# A two-helix interface on a Bdellovibrio YtkA-like domain

The starting design was a 64-residue minibinder that laid two helices against a YtkA-like domain-containing protein from an unclassified Bdellovibrio.

Target: MSVITLVASITLTSVASAQVYGAPASPKAGELSTIVCSQTVESLCAQLLYKTDVTASTEGQFQVLVQGFDGAPLQNFKVDLWMNMGHHGHGSSPVDIVENANGVYLVTNAWFVMPGQWNVRIDFTLNDQAQHLEIPVWVSR

Starting binder: NEELEELVEDFERFREVYRKIYARDNSEEVRRRYREFADNFLELIGKLDPELAAELAAAVEADA

Structure prediction before any mutation:
């Protein structure tokens, strides 16, 4: 019944969207990222749940939460931490990935090695179609 | 120059972070990614102080 009040709380969760659109603070443990959806499979979306504070100097850990795949396998699931610098993009050191449940991936050994605007790149194949999703992450100095 | 000071501080922190990464994984892939990031950092520093960038390039070679 308080779920309807949670609808208003979900509206306040659009504060997390403000984090994407220029909030200066890095994500904190327990926070959710903005939701990013596939342009080719409308219901297919991903979001991060941060397990550690995001900093430029410490190991990060977060979960990737995938929805809208209707139980189909997410094949060759990959995550890369990517940052554009001038005309070129660079991936950080490779992360470790463990599938904890269907559509739930724990990402560890995640190093955002400098401050700035990063993208968490998520790649997988669903029903023989390649999917590429990018979730922005701001890393404070 | 505040911009240069901030870049150098970010660069030194970046090097310190990679020492922690190397302690866990010192593979050629990790070393390649370090060099790629370091080269871009040095390019930014070099626009402001080319002599300092050259000096720091030697430090990067010693790290890798």
């Amino acid at each position: 019944m308080s779920v309807i009040t949670l609808v208003a709380s979900i509206t306040l969760t659009s504060v997390a969207s403000a984090q994407v659109y220029g909030a200066p603070a890095s994500p904190k443990a327990g926070e959710l990222s903005t939701i990013v959806c596939s342009q080719t499979v409308e219901s297919l979306c991903a979001q991060l749940l941060y397990k550690t504070d995001v900093t430029a100097s410490t190991e990060g850990q977060f979960q990737v939460l995938v929805q809208g795949f209707d139980g189909a396998p997410l094949q060759n699931f990959k995550v890369d931490l990517w940052m554009n610098m001038g005309h070129h993009g660079h991936g950080s050191s490779p992360v470790d990935i463990v599938e904890n449940a269907n559509g739930v991936y724990l990402v560890t050994n995640a190093w955002f090695v400098m401050p700035g605007q990063w993208n968490v790149r998520i790649d997988f194949t669903l029903n023989d179609q390649a999917q590429h999703l990018e979730i922005p992450v701001w890393v404070s100095r | 120059n505040e911009e240069l000071e901030e870049l150098v501080e970010d660069f030194e922190r970046f090097r310190e972070v990679y020492r922690k990464i190397y302690a866990r994984d010192n593979s050629e892939e990790v070393r390649r990614r370090y060099r790629e990031f370091a080269d871009n950092f040095l390019e930014l520093i070099g626009k402001l102080d080319p002599e300092l960038a050259a000096e720091l390039a030697a430090a990067v070679e010693a790290d890798a």

The binder's helix 1 ran along target loops, with E6 and D10 pairing with the target's R141, and F14, V17 and I21 covering its V113 and W111. Helix 2 set F37 among the target's M85, H90, M114 and W118.

All structures and outcomes here are a model's predictions, plausible but untested by experiment. Each mutant was built on the best design so far, called the working design, and compared with it.

## R141 and the methionine patch

The first mutant combined E6R and E36I. The binder's E6 had formed a salt bridge with the target's R141, while E36 only grazed H90. By the model's reckoning, this was a weaker binder than the starting design. I36 rested on H90, but R6 put a positive charge beside R141, and repulsion probably contributed to the loss.

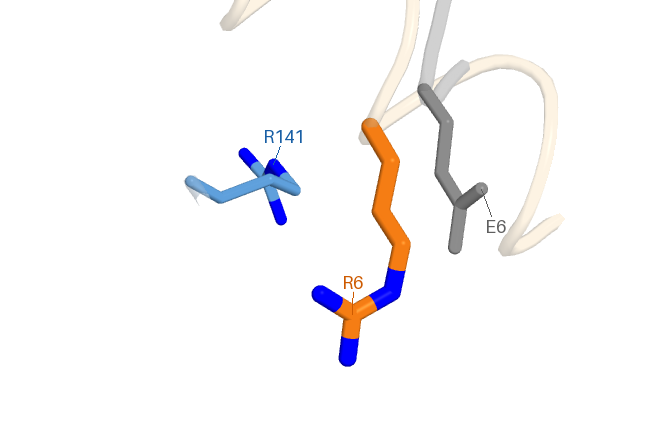
E6R beside the target's R141, with the old side chain gray, the new one orange and target residues blue. Only one of the repeated predictions is pictured each time, with dashes for its possible hydrogen bonds; the description keeps to bonds found in a majority of the models.

N40Y changed a helix 2 residue that hydrogen-bonded to the target's H90 and M85 backbone. The prediction was a better binder, and it became the working design. Y40 gave up those bonds and lay against M85 and M114. Methionines pack well against aromatic rings, which likely outweighed the lost polar contacts.

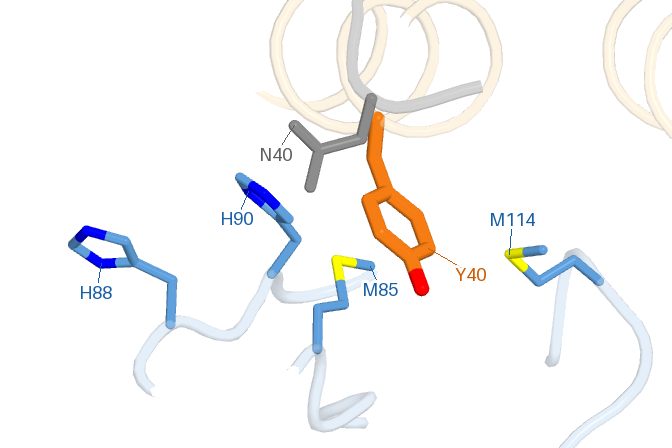
N40Y with the target's M85, H88, H90 and M114.

## The loops beneath helix 1

K20R came with L44I. The binder's K20 had brushed the target's S57 and W111, and L44 had brushed M114. With both changes, predicted affinity fell sharply. R20 bonded to the S57 backbone and leaned on W111, while I44 had no lasting target contact. These small shifts do not explain so large a drop.

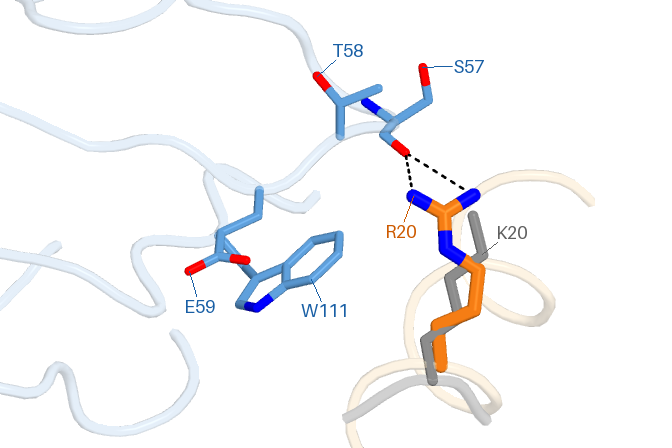
K20R with the target's S57, T58, E59 and W111.

Next, E6L removed the acid paired with the target's R141, and Y18R replaced a ring resting on V113. The model registered essentially no change from the working design, which was retained. L6 still lay against R141, while R18 lost touch with the target. Apparently neither old contact was indispensable, although new ones from the binder's V30 and Y34 may have compensated.

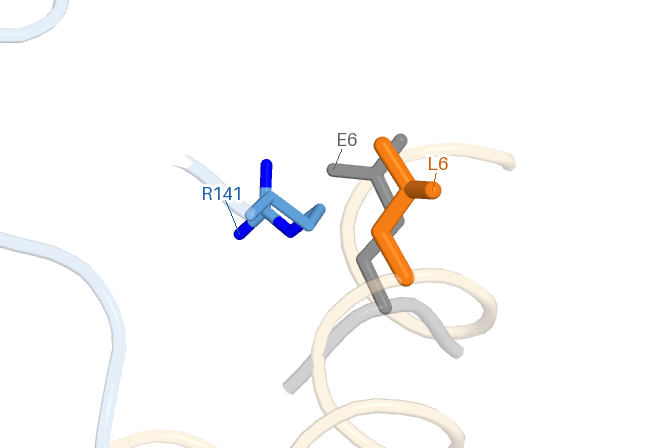
E6L beside the target's R141.

E6L was then paired with R13N, replacing both the R141 salt bridge and an arginine lying on the target's S57. This mutant was predicted to bind more strongly, and both changes were carried forward. L6 packed against R141, and N13 kept the S57 contact while hydrogen-bonding to the A56 backbone. A short amide may suit that loop, but neither change was tested alone.

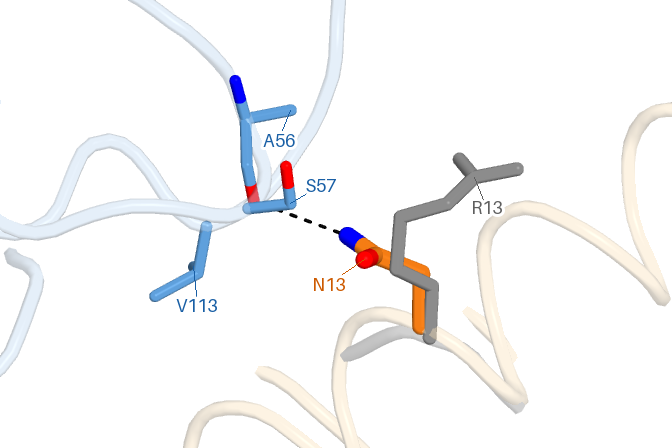
R13N with the target's A56, S57 and V113.

L6V and F14Q altered the binder residues resting on the target's R141 and V113, respectively. The model judged this a weaker binder than the working design. Both contacts survived, and Q14 added a hydrogen bond to the V113 backbone. That bond may have been poor compensation for a large nonpolar ring, though the shorter V6 could also have contributed.

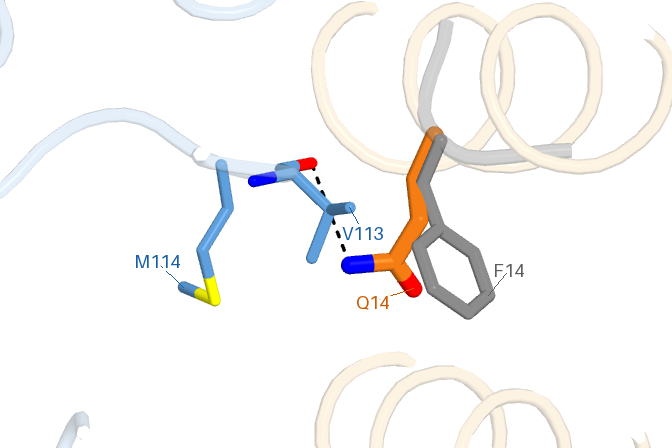
F14Q with the target's V113 and M114.

## Across both helices

D10S was combined with Y40F. The binder's D10 had touched the target's P115 and paired with R141, while Y40 lay on M85, H90 and M114. The computed result was a worse binder. F40 kept the same neighbors, but S10 lost R141 and scarcely reached P115. The missing salt bridge was the likelier cause, without ruling out the missing tyrosine hydroxyl.

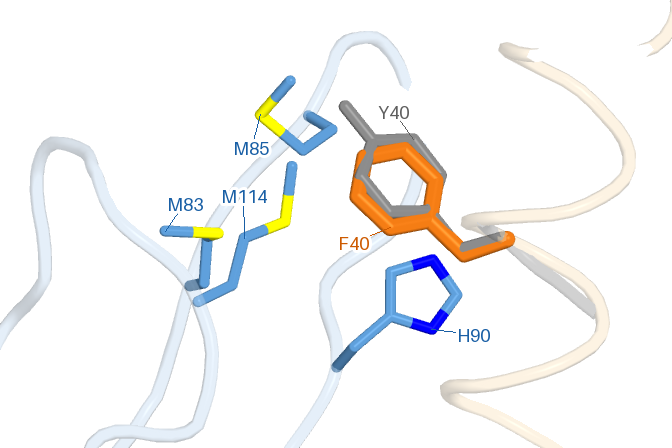
Y40F with the target's M83, M85, H90 and M114.

R19K and Y34M changed two binder residues that had no stable contact with the target. Predicted affinity rose, and both joined the working design. K19 stayed out of the interface, whereas M34 settled against the target's S92, S93 and V113. The binder's E36 also bonded to H90, while Y18 lost its contacts. Flexible methionine plausibly fitted where tyrosine could not, though its effect was not isolated.

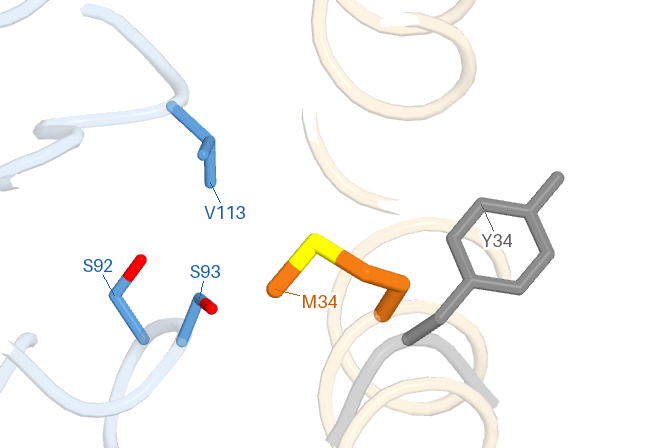
Y34M with the target's S92, S93 and V113.

## The A56 loop and the W118 pocket

N13Q lengthened the binder side chain that bonded to the target's A56 backbone and touched S57. The prediction was level with the working design, so N13 stayed. Q13 kept only the S57 contact, suggesting that the hydrogen bond was worth little.

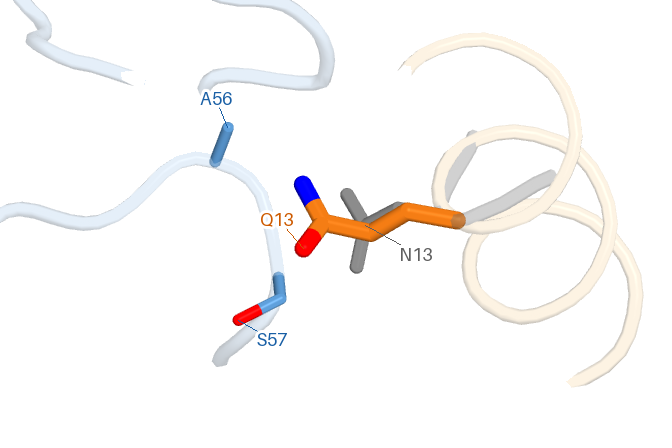
N13Q with the target's A56 and S57.

R24N and F37L came together. The binder's R24 had paired with the target's D96 and bonded to N109, while F37 filled a pocket lined by M83, M85, H90, G91, S92, V113, M114 and W118. The mutant was expected to bind less strongly. N24 no longer reached the target, and L37 touched only H90 and M114. Either the lost charge pair or the underfilled pocket could have been responsible.

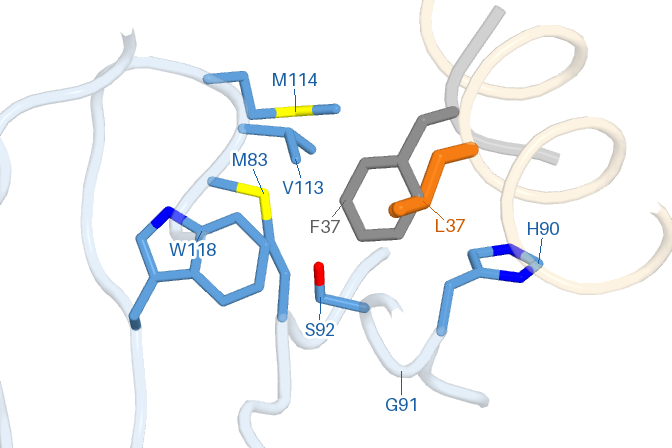
F37L with the target's M83, H90, G91, S92, V113, M114 and W118.

N13T put threonine in place of the amide that contacted the target's A56 and S57. The model rated it about as good as the working design, and it was not adopted. Like glutamine, threonine touched S57 without bonding to A56, again implying that the bond was optional.

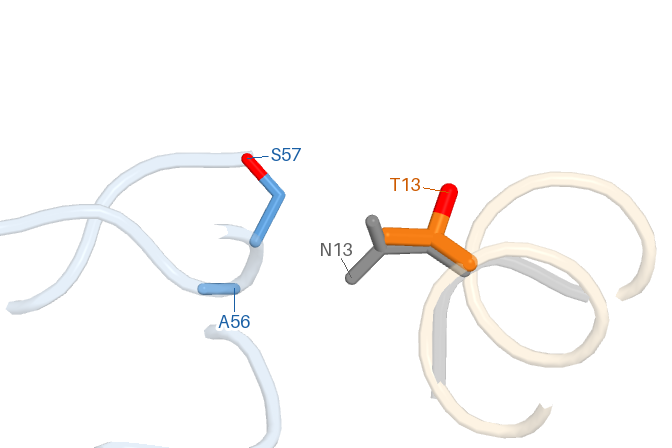
N13T with the target's A56 and S57.

## Around V113 and P115

F14Y and F37Y added hydroxyls to the binder rings on the target's V113 and in the W118 pocket. The forecast was a worse binder. Y14 stayed on V113, while Y37 bonded to the H90 backbone but lost M83. Burying a polar group is costly, and either site may have paid that price.

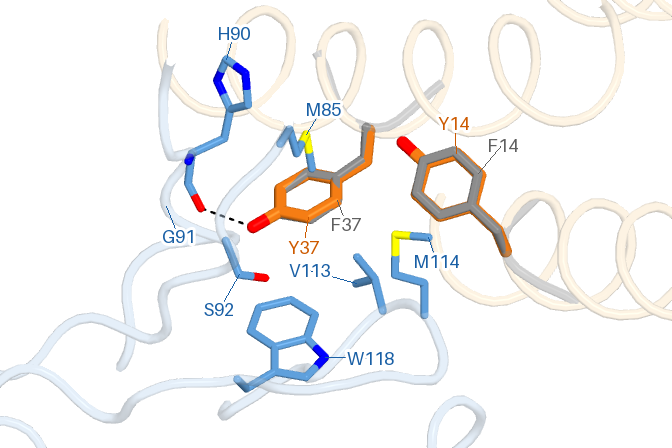
F37Y and F14Y with the target's M85, H90, G91, S92, V113, M114 and W118.

F14W and K20Y enlarged the binder residues lying on the target's V113 and W111. With this pair, modelled affinity declined. Both new rings kept those partners, but the binder's F37 lost contact with H90. The added bulk may have disturbed how the helices sat.

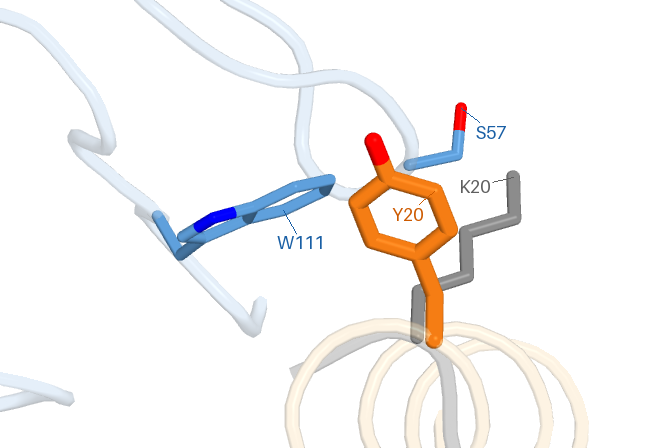
K20Y with the target's S57 and W111.

F14L, on its own, replaced the ring over the target's V113 with a smaller branched side chain. In the model, this was a step back from the working design. L14 still touched V113, but the binder's M34 lost S92 and S93. Phenylalanine's size and shape probably mattered here, beyond simply being nonpolar.

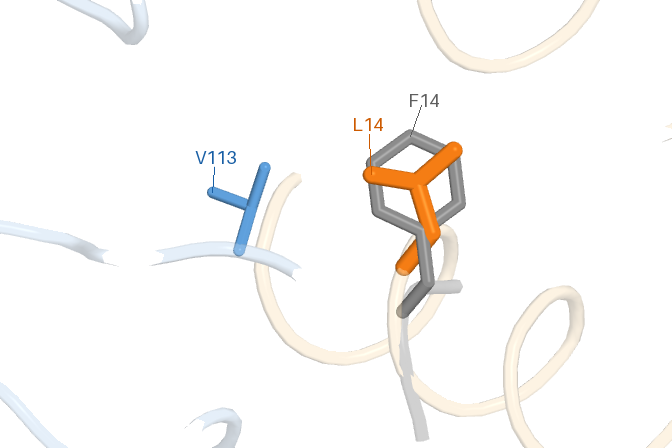
F14L beside the target's V113.

D10Y was paired with F37Y, changing the acid beside the target's P115 and R141 along with the ring in the W118 pocket. This mutant was predicted to bind far less strongly. Y10 touched both neighbors but could not form a salt bridge. Y37 again bonded to the H90 backbone, losing its packing against M83, H90 and S92. The two losses probably compounded.

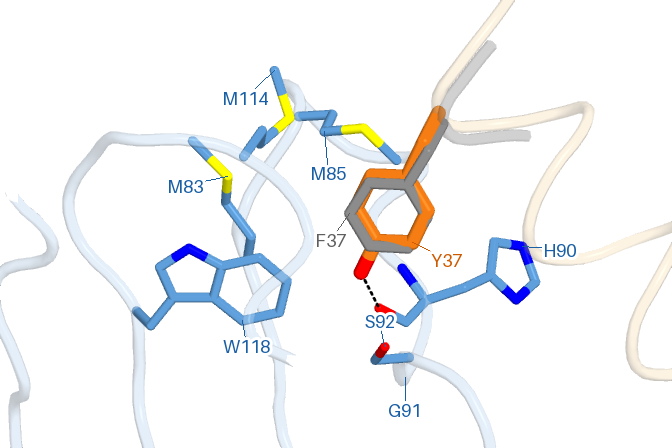
F37Y with the target's M83, M85, H90, G91, S92, M114 and W118.

D10T alone swapped the binder's charged partner for R141 for a neutral one. By the model's estimate, it was a weaker binder. T10 kept the target's P115 and hydrogen-bonded to R141, and the binder's E9 picked up a salt bridge to that arginine. Neither seemed to replace an acid at position 10, consistent with the serine and tyrosine mutants.

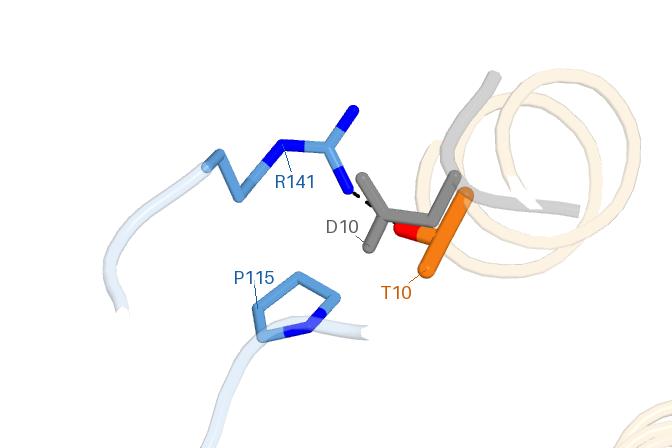
D10T with the target's P115 and R141.

## The S93 loop and the interface rim

R24K came with R33S. The binder's R24 had engaged the target's D96 and N109, and R33 had bonded to the S92 backbone and rested on P94. Predicted binding was essentially unchanged, and the working design stood. K24 preserved the D96 salt bridge, while S33 only skimmed the loop. A long positive side chain seemed sufficient at position 24, and R33 looked dispensable.

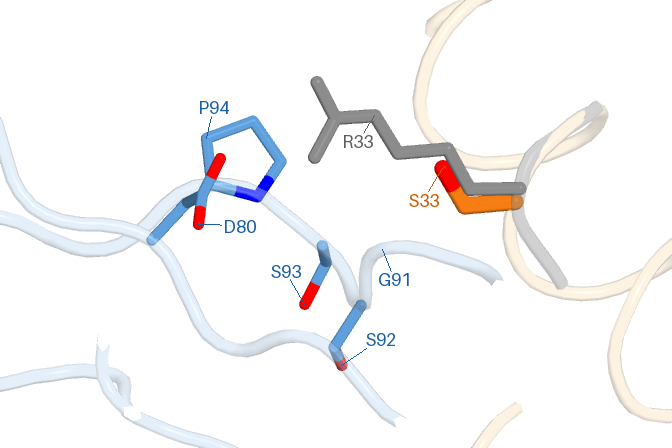
R33S with the target's D80, G91, S92, S93 and P94.

Y40W enlarged the binder ring lying on the target's M85 and M114. Computed affinity fell. W40 touched the same methionines, so the contacts gave no clear explanation; the larger ring may simply have fitted less well.

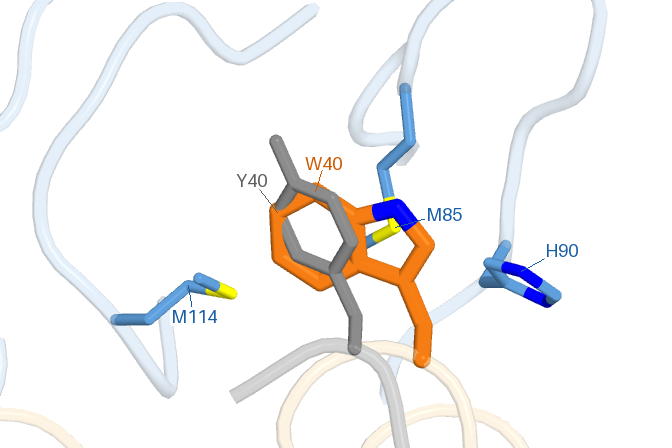
Y40W with the target's M85, H90 and M114.

I21L was combined with V30I. The binder's I21 had sat on the target's S93 and W111, while V30 lay just within reach of S93 and P94. The model showed a large regression from the working design. Both replacements kept the same neighbors, yet the binder's N13 lost A56 and S57, and K20 lost W111. A small difference in shape may have shifted helix 1, though which change did so was unresolved.

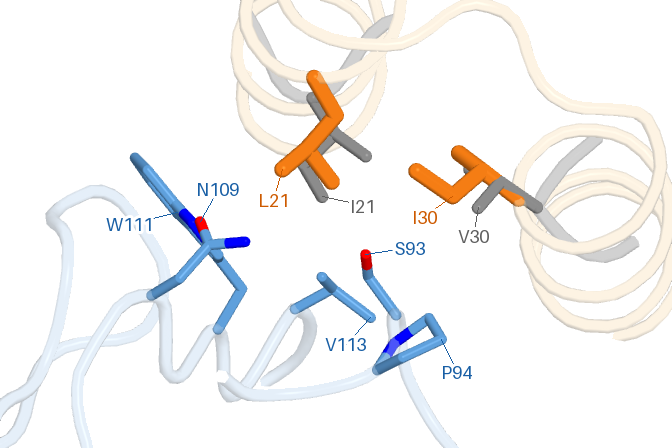
I21L and V30I with the target's S93, P94, N109, W111 and V113.

## What this target wants from a binder

The best design carried E6L, R13N, R19K, Y34M and N40Y. It was predicted to bind far better than the start, with a confidently modelled interface.

Final binder: NEELELLVEDFENFREVYKKIYARDNSEEVRRRMREFADYFLELIGKLDPELAAELAAAVEADA

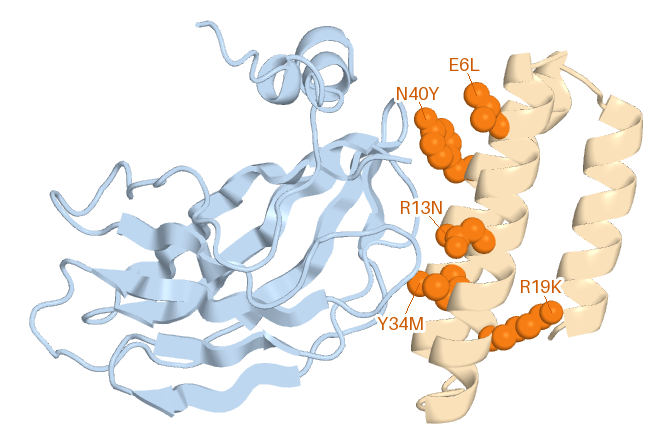
The final complex, with the target pale blue, the binder pale orange and side chains that differ from the start as orange spheres.

The predictions favor a nonpolar center made of the binder's F14 on the target's V113, F37 in the W118 pocket and Y40 across M85 and M114. Single changes support the choices at 14 and 40, whereas F37 was only changed in pairs. The favored design also lays V17 and I21 on W111, M34 along the S92 loop and F41 on M114.

Around that center, the predictions favor an acid at binder position 10 for the target's R141 and, less certainly, arginine or lysine at 24 for D96. Position 13 accepts several neutral polar residues, 6 accepts leucine, and 33 appears forgiving.

The model argues against a positive charge at position 6, resizing the central rings, or adding polar groups at 14 and 37. Even conservative swaps around 20, 21, 30 and 44 deserve caution. On this target, a new hydrogen bond seldom made up for lost packing or a lost charge pair in predicted affinity.